# Side-chain swaps in an antibody Fv modelled against a MafI family immunity protein

The starting design is an antibody Fv with both chains resting on its target, a MafI family immunity protein from Spirosomataceae (possibly one domain of it).

Target: MLQMIMNSLDTDIFDLIFKCSSLGLPEKDSNDARSYLENNERGLAFDTLLTQIYEYDILIDGDIYRQIEAIARELSINAEDYAFITKLIRPNTY

Starting design: VH: DVQLQESGPGLVKPSQSLSLTCTVTGYLLTSNFPWNWIRQFPGNKLEWMGYIEDDGITSYNPSLKSRISITRDTSKNQFFLQLNSVTTEDTATYYCAILKPLYNYWGQGTLVTVSA VL: DIVLTQSPTIMSVSPGEKVTLTCSASSSIASFRVYWYQQKPGSSPKVWIYSASTLYSGVPARFSGSGSGTSYSLTISSMEAEDAASYFCLQKTMRSITFGGGTKLELK

Predicted structure:
């Protein structure tokens, strides 16, 4: 009996997909990102997710952005590669 | 079945603009995809030219940035390439494409010759 | 910007021989962003390998991909006539694509 135990990076990416889906990312795009991740393609899942939230103008908060930064570091993705996501960060409303 | 088809003039004179249309048929869009233009030179080298997103945001190859424009007409399921101030070095086969592992579709390509 | 170098430009191989095609990057790139395309004359390029080592659906098992950092390769364990084609390595980032110069693989 062999069961795959997800590591913490996989859990973090699944959580990010869930949060983006809750913010309005269409189910098809969420399923595509999950499909990559379920096939052990963490980098493709992350790249796909970020391009799709940008395409749909899915606004995010600072906590989600910090999660994106942490995942990118784990994947060895340079900040320049996802800098375009900063347009999605909701301004402070204080 | 998804089909992408390039169309436009096969011959363009130097200093003029190259204009191509990509028509997408048979595609049931449930996701937004970047719509790419790629060209292939006579020596077989490939060059990514740029893409346009469903919301109209573009990303261009820096080498073409001053001369390229990609636009779209969602009502006709078409997107367009314009390359200004062409020279004979712009002679190539031009492709439109959707470039994802899950959704990897290319047109047949159209040869554009730039010649006096 | 990343430059991908493929050498030689043309390679001639006899049926049944092992083939190794190489791709060198000017700086380190993430392996999950590395693809190989196959192109036959008169046809558009096709995804052959993605994420450096994962075969696209329908690609024969005699193909494999490997590499990390600045060095990537595509291997054919035993050359078949249908494998004669041009092979391109490329990097796809979130917002750009960079192609290698390609290697034309010919049957000797």
């Amino acid at each position: 009996m062999l069961q795959m135990i997800m590591n913490s990076l996989d859990t973090d990416i699944f959580d990010l997909i869930f949060k983006c889906s809750s913010l309005g990312l269409p189910e098809k795009d969420s399923n595509d990102a999950r499909s990559y991740l379920e096939n052990n393609e963490r980098g493709l899942a992350f790249d796909t997710l970020l391009t799709q939230i940008y395409e749909y103008d899915i606004l995010i908060d600072g906590d989600i952005y910090r999660q994106i930064e942490a995942i990118a570091r784990e994947l060895s993705i340079n900040a320049e590669d996802y800098a375009f996501i900063t347009k999605l960060i909701r301004p402070n409303t204080y | 079945d998804v089909q992408l088809q390039e169309s436009g003039p096969g011959l363009v004179k130097p200093s003029q603009s190259l204009s191509l249309t990509c028509t997408v048929t048979g595609y049931l869009l449930t996701s937004n995809f970047p719509w790419n233009w790629i060209r292939q030179f006579p020596g077989n080298k490939l060059e990514w030219m740029g893409y346009i997103e469903d919301d109209g945001i573009t990303s261009y190859n820096p080498s073409l940035k001053s001369r390229i424009s990609i636009t779209r007409d969602t009502s006709k399921n078409q997107f367009f390439l314009q390359l200004n101030s062409v020279t004979t070095e712009d002679t190539a086969t031009y492709y439109c494409a959707i470039l994802k592992p899950l959704y990897n579709y290319w047109g047949q390509g159209t040869l554009v010759t730039v010649s006096a | 910007d990343i430059v991908l170098t493929q050498s030689p430009t043309i390679m001639s191989v006899s049926p049944g021989e092992k083939v190794t095609l190489t791709c060198s990057a000017s700086s380190s790139i993430a392996s999950f962003r590395v693809y190989w395309y196959q192109q036959k004359p008169g046809s558009s390029p096709k995804v052959w390998i993605y994420s450096a080592s994962t075969l696209y659906s329908g690609v024969p098992a005699r193909f494999s991909g490997s590499g990390s950092g600045t060095s990537y390769s595509l291997t054919i364990s035993s050359m078949e006539a249908e494998d004669a084609a041009s092979y391109f390595c490329l990097q796809k980032t979130m917002r750009s694509i960079t192609f290698g110069g390609g290697t034309k693989l010919e049957l000797k």

Numbering is sequential along each chain, and binder residues are marked heavy or light. Every structure here is a model, and every verdict on binding is computed from it rather than measured.

Light F32 lies against target G43, D47 and I77, while light R33 forms salt bridges with target D47 and D81. Light M94 nestles among target F46, D47, L50, Y82 and F84, and light S51 and T54 hydrogen-bond to target E41. Heavy N32, E53 and I57 meet target Y54 and E55, and heavy L102 touches target D32 and Y36. Each design is built on and compared with the current lead, initially this one.

## 1. Heavy D55N + light M94Y

This pair is predicted to impair binding. Heavy D55 has no lasting contact to lose, whereas light M94 fills a largely hydrophobic site around target L50, Y82 and F84. A rigid tyrosine may fit there less well than flexible methionine, but the variant cannot be placed reliably, so the cause is uncertain.

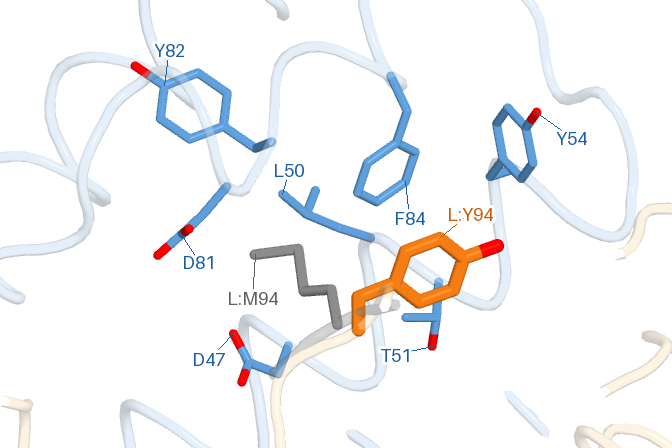
Light M94Y overlaid on the earlier pose near target L50, Y82 and F84, with the old side chain gray, the new one orange and target residues blue. Dashes in these pictures mark polar contacts in a single prediction; the text counts only contacts that most of the models share.

## 2. Heavy N32H + light R95V

Together these swaps are predicted to impair binding severely. In the current lead, heavy N32 rests on target E55 and light R95 on target F84. Valine may be too short to reach that ring, though without a trustworthy pose neither swap can be singled out.

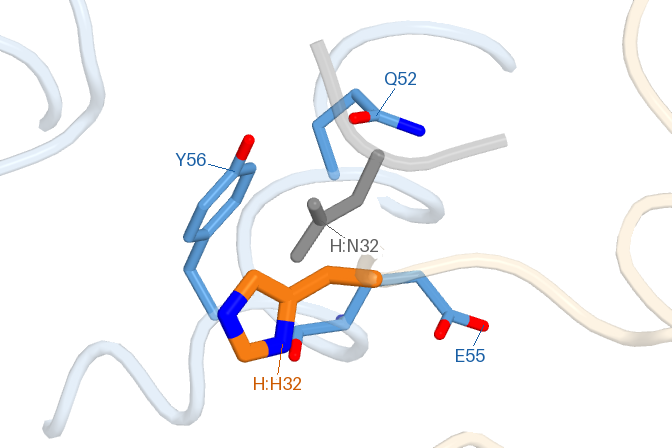
Heavy N32H beside target Q52, E55 and Y56.

## 3. Heavy N32P + heavy E53M

The model predicts sharply impaired binding. The original residues contact target E55 and Y54, respectively. Proline constrains the CDR-H1 backbone and methionine removes a charge, but no dependable pose emerges to show which matters.

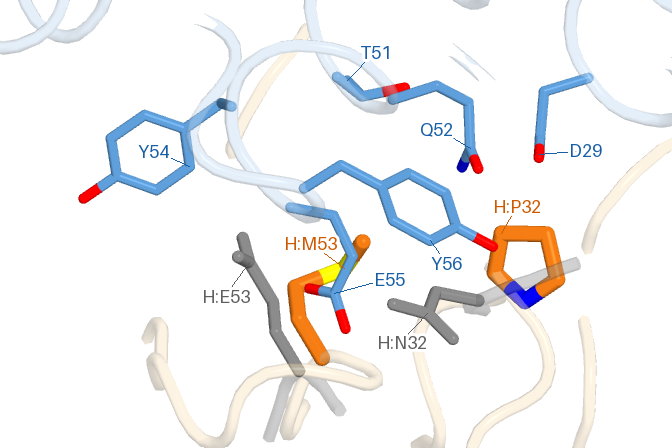
Heavy N32P + heavy E53M overlaid on the earlier pose near target Y54, E55 and Y56.

## 4. Heavy S31T + light Y35V

Predicted binding is essentially unchanged. Heavy S31 only grazes target Y56, as light Y35 does target L44, and neither replacement holds a contact. Both positions appear peripheral, and the starting design remains the current lead.

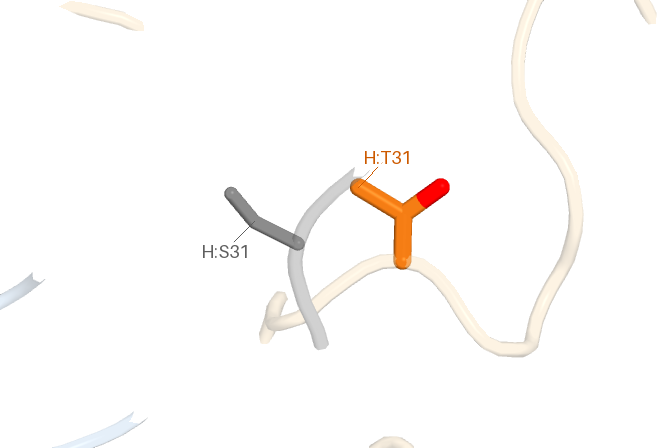
Heavy S31T, with the old binder overlaid on the new pose and no target residue near enough to draw.

## 5. Heavy S31Y + light R95W

These swaps are predicted to impair binding greatly, and the complex is too uncertain to interpret. Large rings replace a serine that skims target Y56 and an arginine that lies on target F84. Crowding is possible. This design also shares the loss of light R95 with design 2, hinting that the arginine is useful.

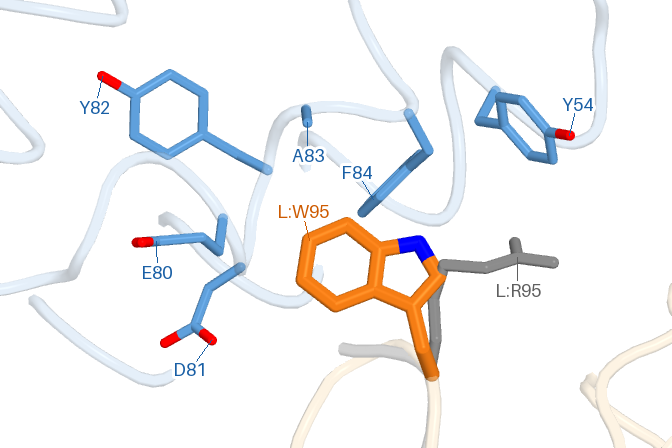
Light R95W overlaid on the earlier pose near target Y54, Y82 and F84.

## 6. Heavy D55N + light F32W

This combination is predicted to improve binding and becomes the current lead. Light W32 still covers target G43 and I77, extends to L44 and L75, and hydrogen-bonds to D47 and the G43 backbone. Its indole offers a broader face than phenylalanine, plus a hydrogen-bond donor.

Heavy N55 bonds to the backbone of target E55, where the aspartate made no stable contact. A neutral amide plausibly suits this acidic region better. Either swap may contribute, and the result makes light M94Y the likelier liability in design 1.

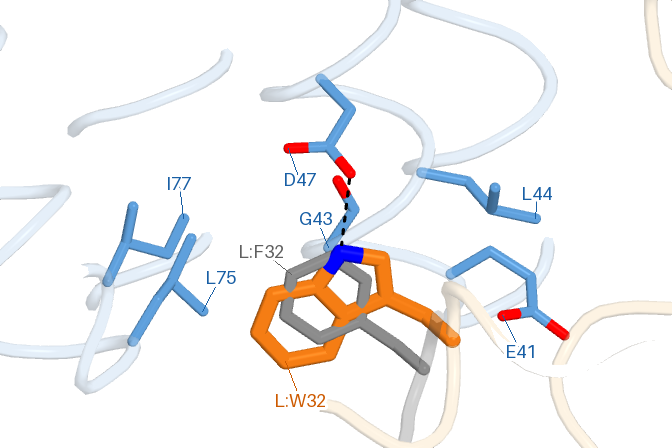
Light F32W among target G43, L44, D47, L75 and I77.

## 7. Heavy E53Q + light W32F

Binding is predicted to be impaired. Heavy Q53 removes the like-charge approach to target E55 but only brushes target Y54. The Fv adopts a different pose, with light F32 on target D47, T48, T51 and Q52 and the tryptophan's hydrogen bonds gone. Any electrostatic relief seems insufficient to compensate.

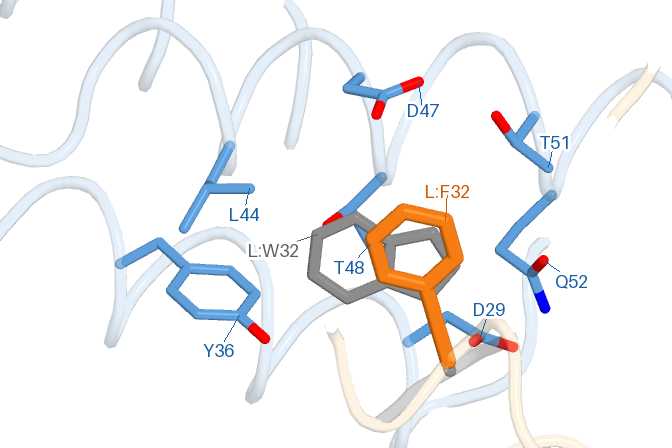
Light W32F near target D47, T48, T51 and Q52, with the old binder overlaid on the new pose.

## 8. Heavy E53R + heavy K100H

The prediction is for little change in binding. Heavy R53 turns the repulsion with target E55 into a salt bridge. Heavy H100 hydrogen-bonds to target Y36, whereas the lysine only skirted target D29 and Q52.

Other heavy-chain hydrogen bonds form to target D29, E55 and Y56, but heavy N32, I57 and L102 lose their packing on target Y56, Y54 and Y36, respectively. The gains and losses may cancel, and design 6 stays the current lead.

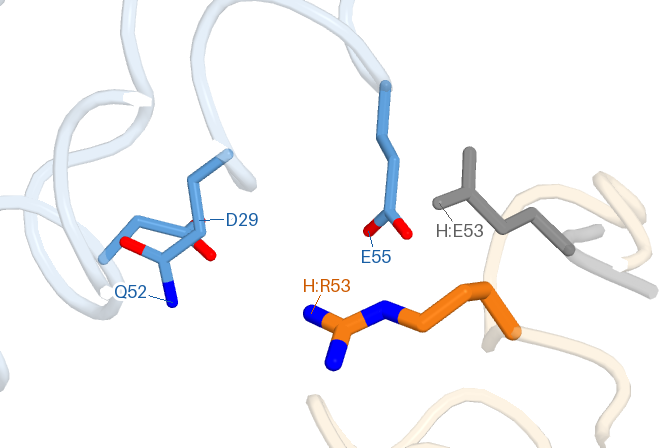
Heavy E53R beside target D29, Q52 and E55.

## 9. Heavy N55W + light R33N

A large impairment of binding is predicted, with no credible pose. Tryptophan replaces the amide that bonds to the target E55 backbone. Short, neutral asparagine cannot reproduce the salt bridges from light R33 to target D47 and D81. Either loss could be costly.

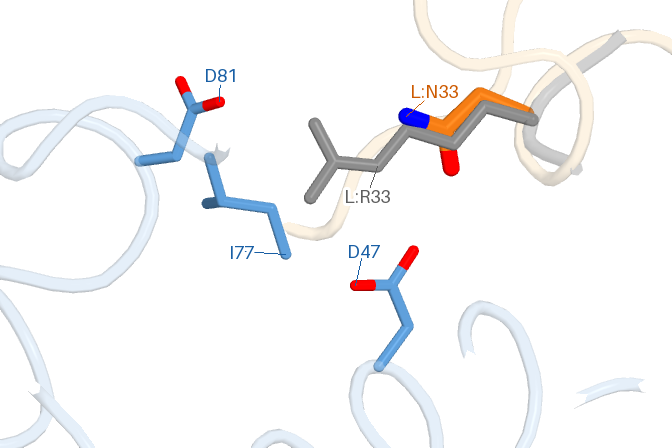
Light R33N overlaid on the earlier pose near target D47, I77 and D81.

## 10. Light W32N + light S51F

This design is predicted to impair binding heavily. Light N32 gives up the tryptophan's patch around target G43, and light F51 lacks the hydroxyl that bonded to target E41. In an altered pose, both lie against target Q52, with light F51 also on target Y56. The light chain appears to have lost its anchorage.

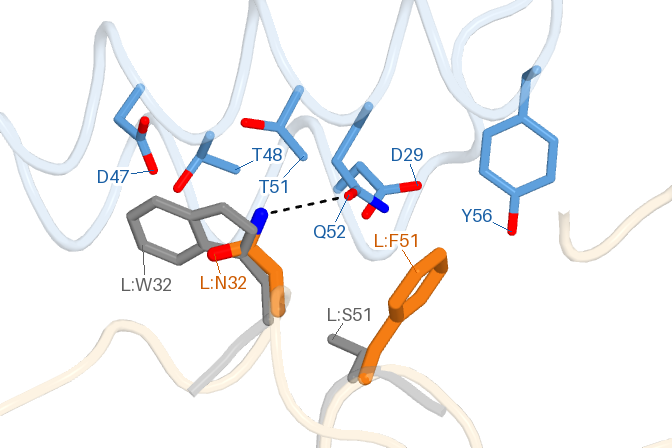
Light W32N + light S51F near target Q52 and Y56, with the old binder overlaid on the new pose.

## 11. Light W32R + light S51T

The two swaps are predicted to impair binding substantially, and the model finds no convincing placement. Arginine could in principle pair with target D47, but is probably a poor substitute for an indole against target L44, L75 and I77. Threonine retains a hydroxyl for target E41, although its extra methyl may also interfere.

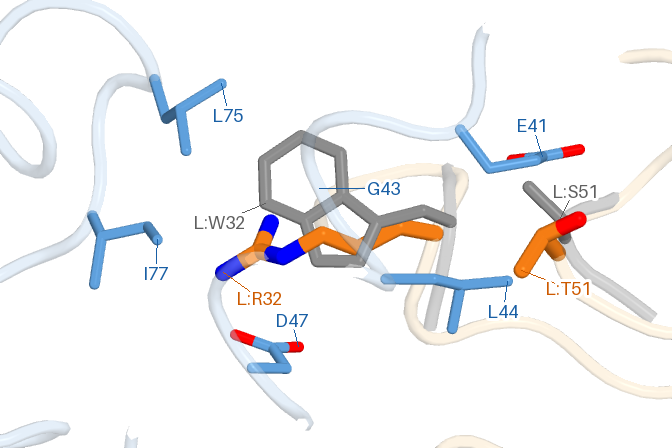
Light W32R + light S51T overlaid on the earlier pose near target E41, L44, D47, L75 and I77.

## 12. Heavy P101G + heavy L102Y

Changing these CDR-H3 neighbours is predicted to impair binding. Both originally rest on target Y36. The variant sits differently, with the heavy G101 backbone hydrogen-bonded to target E55 and heavy Y102 against target Y56. A more flexible loop carrying a larger ring may no longer favor the original seating.

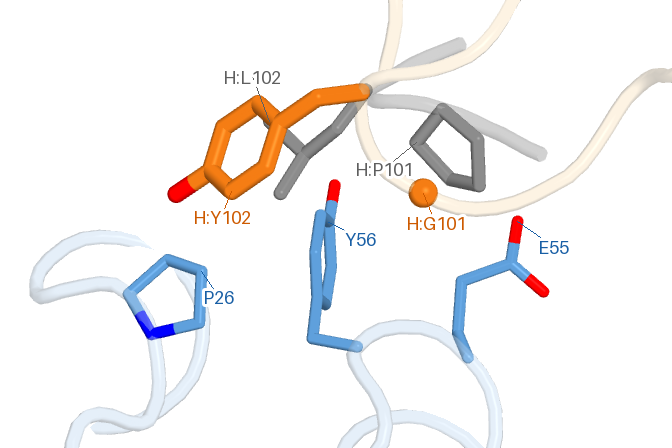
Heavy P101G + heavy L102Y near target P26, E55 and Y56, with the old binder overlaid on the new pose.

## 13. Heavy F33K + heavy E53N

Here the swaps are predicted to impair binding drastically. Heavy F33 has only marginal contact with target E55, and heavy E53 presses a like charge against it. Making this region more positive might seem helpful, yet no reliable pose results. The contacts do not explain this, though the phenylalanine may support the antibody's own loop.

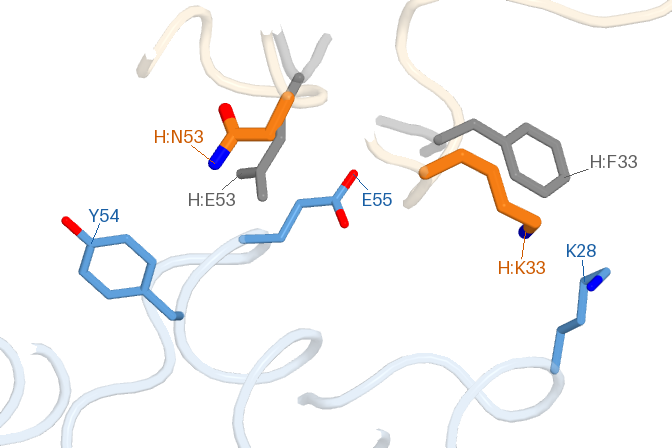
Heavy F33K + heavy E53N overlaid on the earlier pose near target K28, Y54 and E55.

## 14. Heavy I57R + light T54I

The pair is predicted to improve binding, and both swaps enter the current lead. Heavy R57 preserves the isoleucine's packing on target Y54, hydrogen-bonds to that residue's side chain and backbone, and forms a salt bridge with target D57. Its long stem and charged tip suit an aromatic residue near an acid.

Light I54 exchanges a hydrogen bond to target E41 for packing, and light M94 loses touch with target F46. The arginine is the more plausible source of the gain, but it is not tested alone.

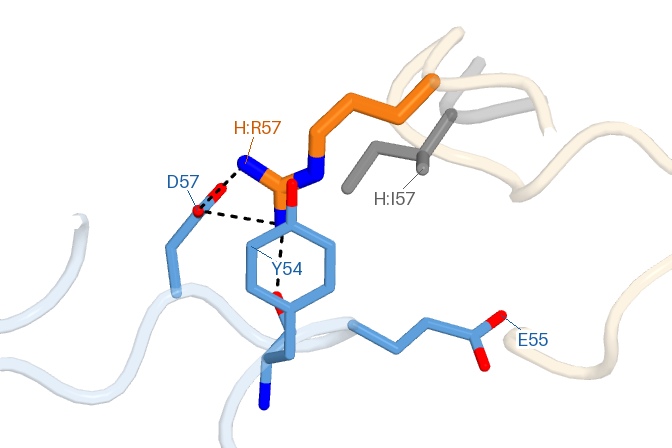
Heavy I57R beside target Y54, E55 and D57.

## 15. Heavy N32H + light A30H

Introducing these histidines is predicted to improve binding, giving a new current lead. Light A30 had no persistent contact, while light H30 reaches target S76, lying against it and hydrogen-bonding to its backbone. Heavy H32 stays on target Y56 but drops the asparagine's bond to the target E55 backbone.

The added loop contact may account for the gain. Heavy H32 is at least tolerated here, which casts more suspicion on light R95V in design 2.

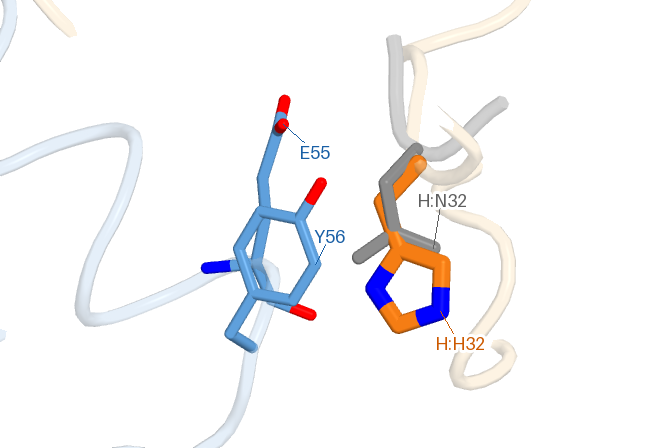
Heavy N32H beside target E55 and Y56.

## 16. Heavy E53M + light W32F

This variant is predicted to impair binding. Heavy M53 touches target E55 without repulsion but no longer contacts target Y54. Light F32 remains on target G43, D47 and I77, yet loses the tryptophan's hydrogen bonds and its reach to target L44 and L75. Light H30 newly meets target I77, apparently without making up the difference. As in design 7, the smaller ring is suspect, but heavy position 53 changes too.

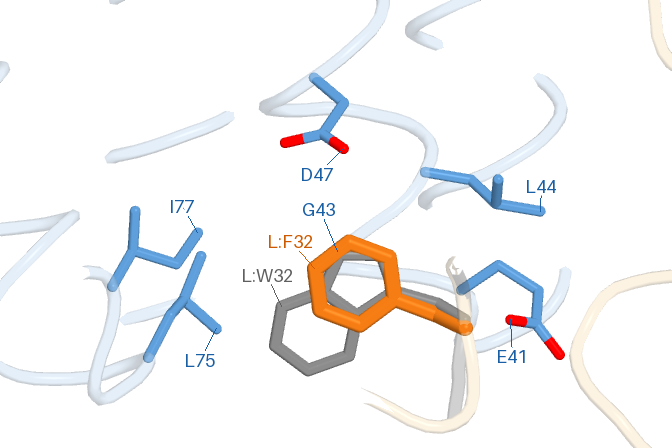
Light W32F among target G43, L44, D47, L75 and I77.

## 17. Heavy E53R + heavy P101V

Impaired binding is predicted for this pair. Heavy R53 forms salt bridges with target D29 and E55 and a hydrogen bond to target Y56, but leaves target Y54. Heavy V101, like the proline, only grazes target Y36.

Heavy H32 and Y51 gain contacts, while heavy N55 loses its bond to the target Y54 backbone and light M94 its packing on target T51. The contacts do not clearly explain the decline. As in design 8, new salt bridging comes with losses elsewhere and no net benefit.

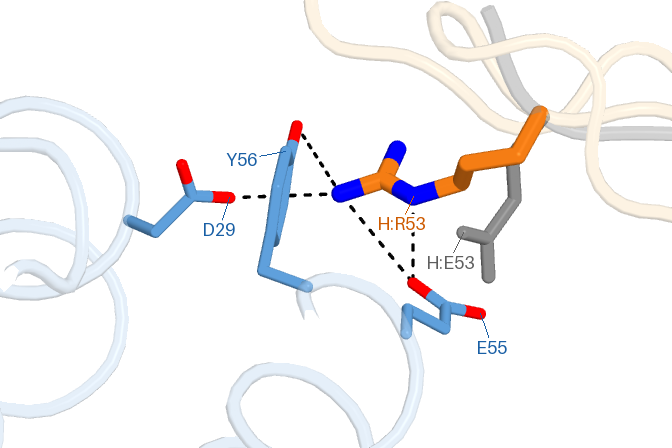
Heavy E53R near target D29, E55 and Y56, with the old binder overlaid on the new pose.

## The final design

Design 15 is the best overall, with a confidently modelled interface and far better predicted binding than the start. It carries heavy N32H + D55N + I57R and light A30H + F32W + T54I.

Final design: VH: DVQLQESGPGLVKPSQSLSLTCTVTGYLLTSHFPWNWIRQFPGNKLEWMGYIEDNGRTSYNPSLKSRISITRDTSKNQFFLQLNSVTTEDTATYYCAILKPLYNYWGQGTLVTVSA VL: DIVLTQSPTIMSVSPGEKVTLTCSASSSIHSWRVYWYQQKPGSSPKVWIYSASILYSGVPARFSGSGSGTSYSLTISSMEAEDAASYFCLQKTMRSITFGGGTKLELK

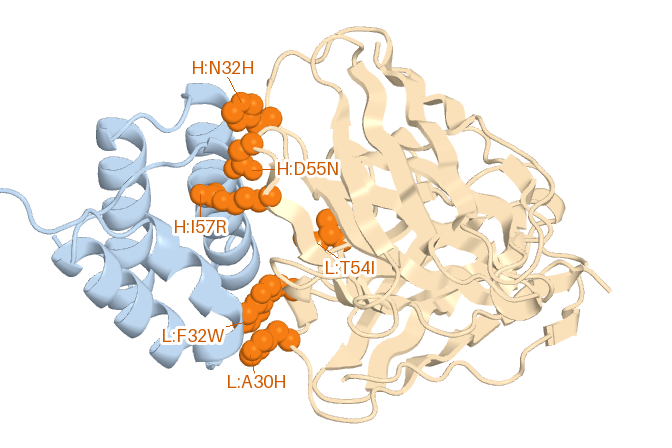
The whole final complex, with the target pale blue, the binder pale orange and side chains that differ from the start as orange spheres.

## What the target wants from a binder

Because every swap was made with a partner, these preferences are inferences. On the light chain, the predictions favor tryptophan at position 32, covering target G43, L44, L75 and I77 while hydrogen-bonding at that site. They also favor arginine at 33 for target D47 and D81, and flexible methionine at 94 for target L50, Y82 and F84. Light R95 lies on target Y54 and F84, light H30 reaches the target S76 backbone, and light S51 supplies a small hydroxyl for target E41.

On the heavy chain, the predictions favor hydrogen-bond donors facing target Y54 to D57: a neutral amide at position 55 for the backbone, and arginine at 57 for the tyrosine and aspartate. Histidine at heavy 32 fits against target Y56.

The models argue against replacing light W32 or R33, putting large rings at light 94 or 95, or disturbing heavy F33, P101 and L102. They also caution against chasing charge complementarity alone: heavy E53 sits near the like-charged target E55, yet no design that replaces it is predicted to improve binding.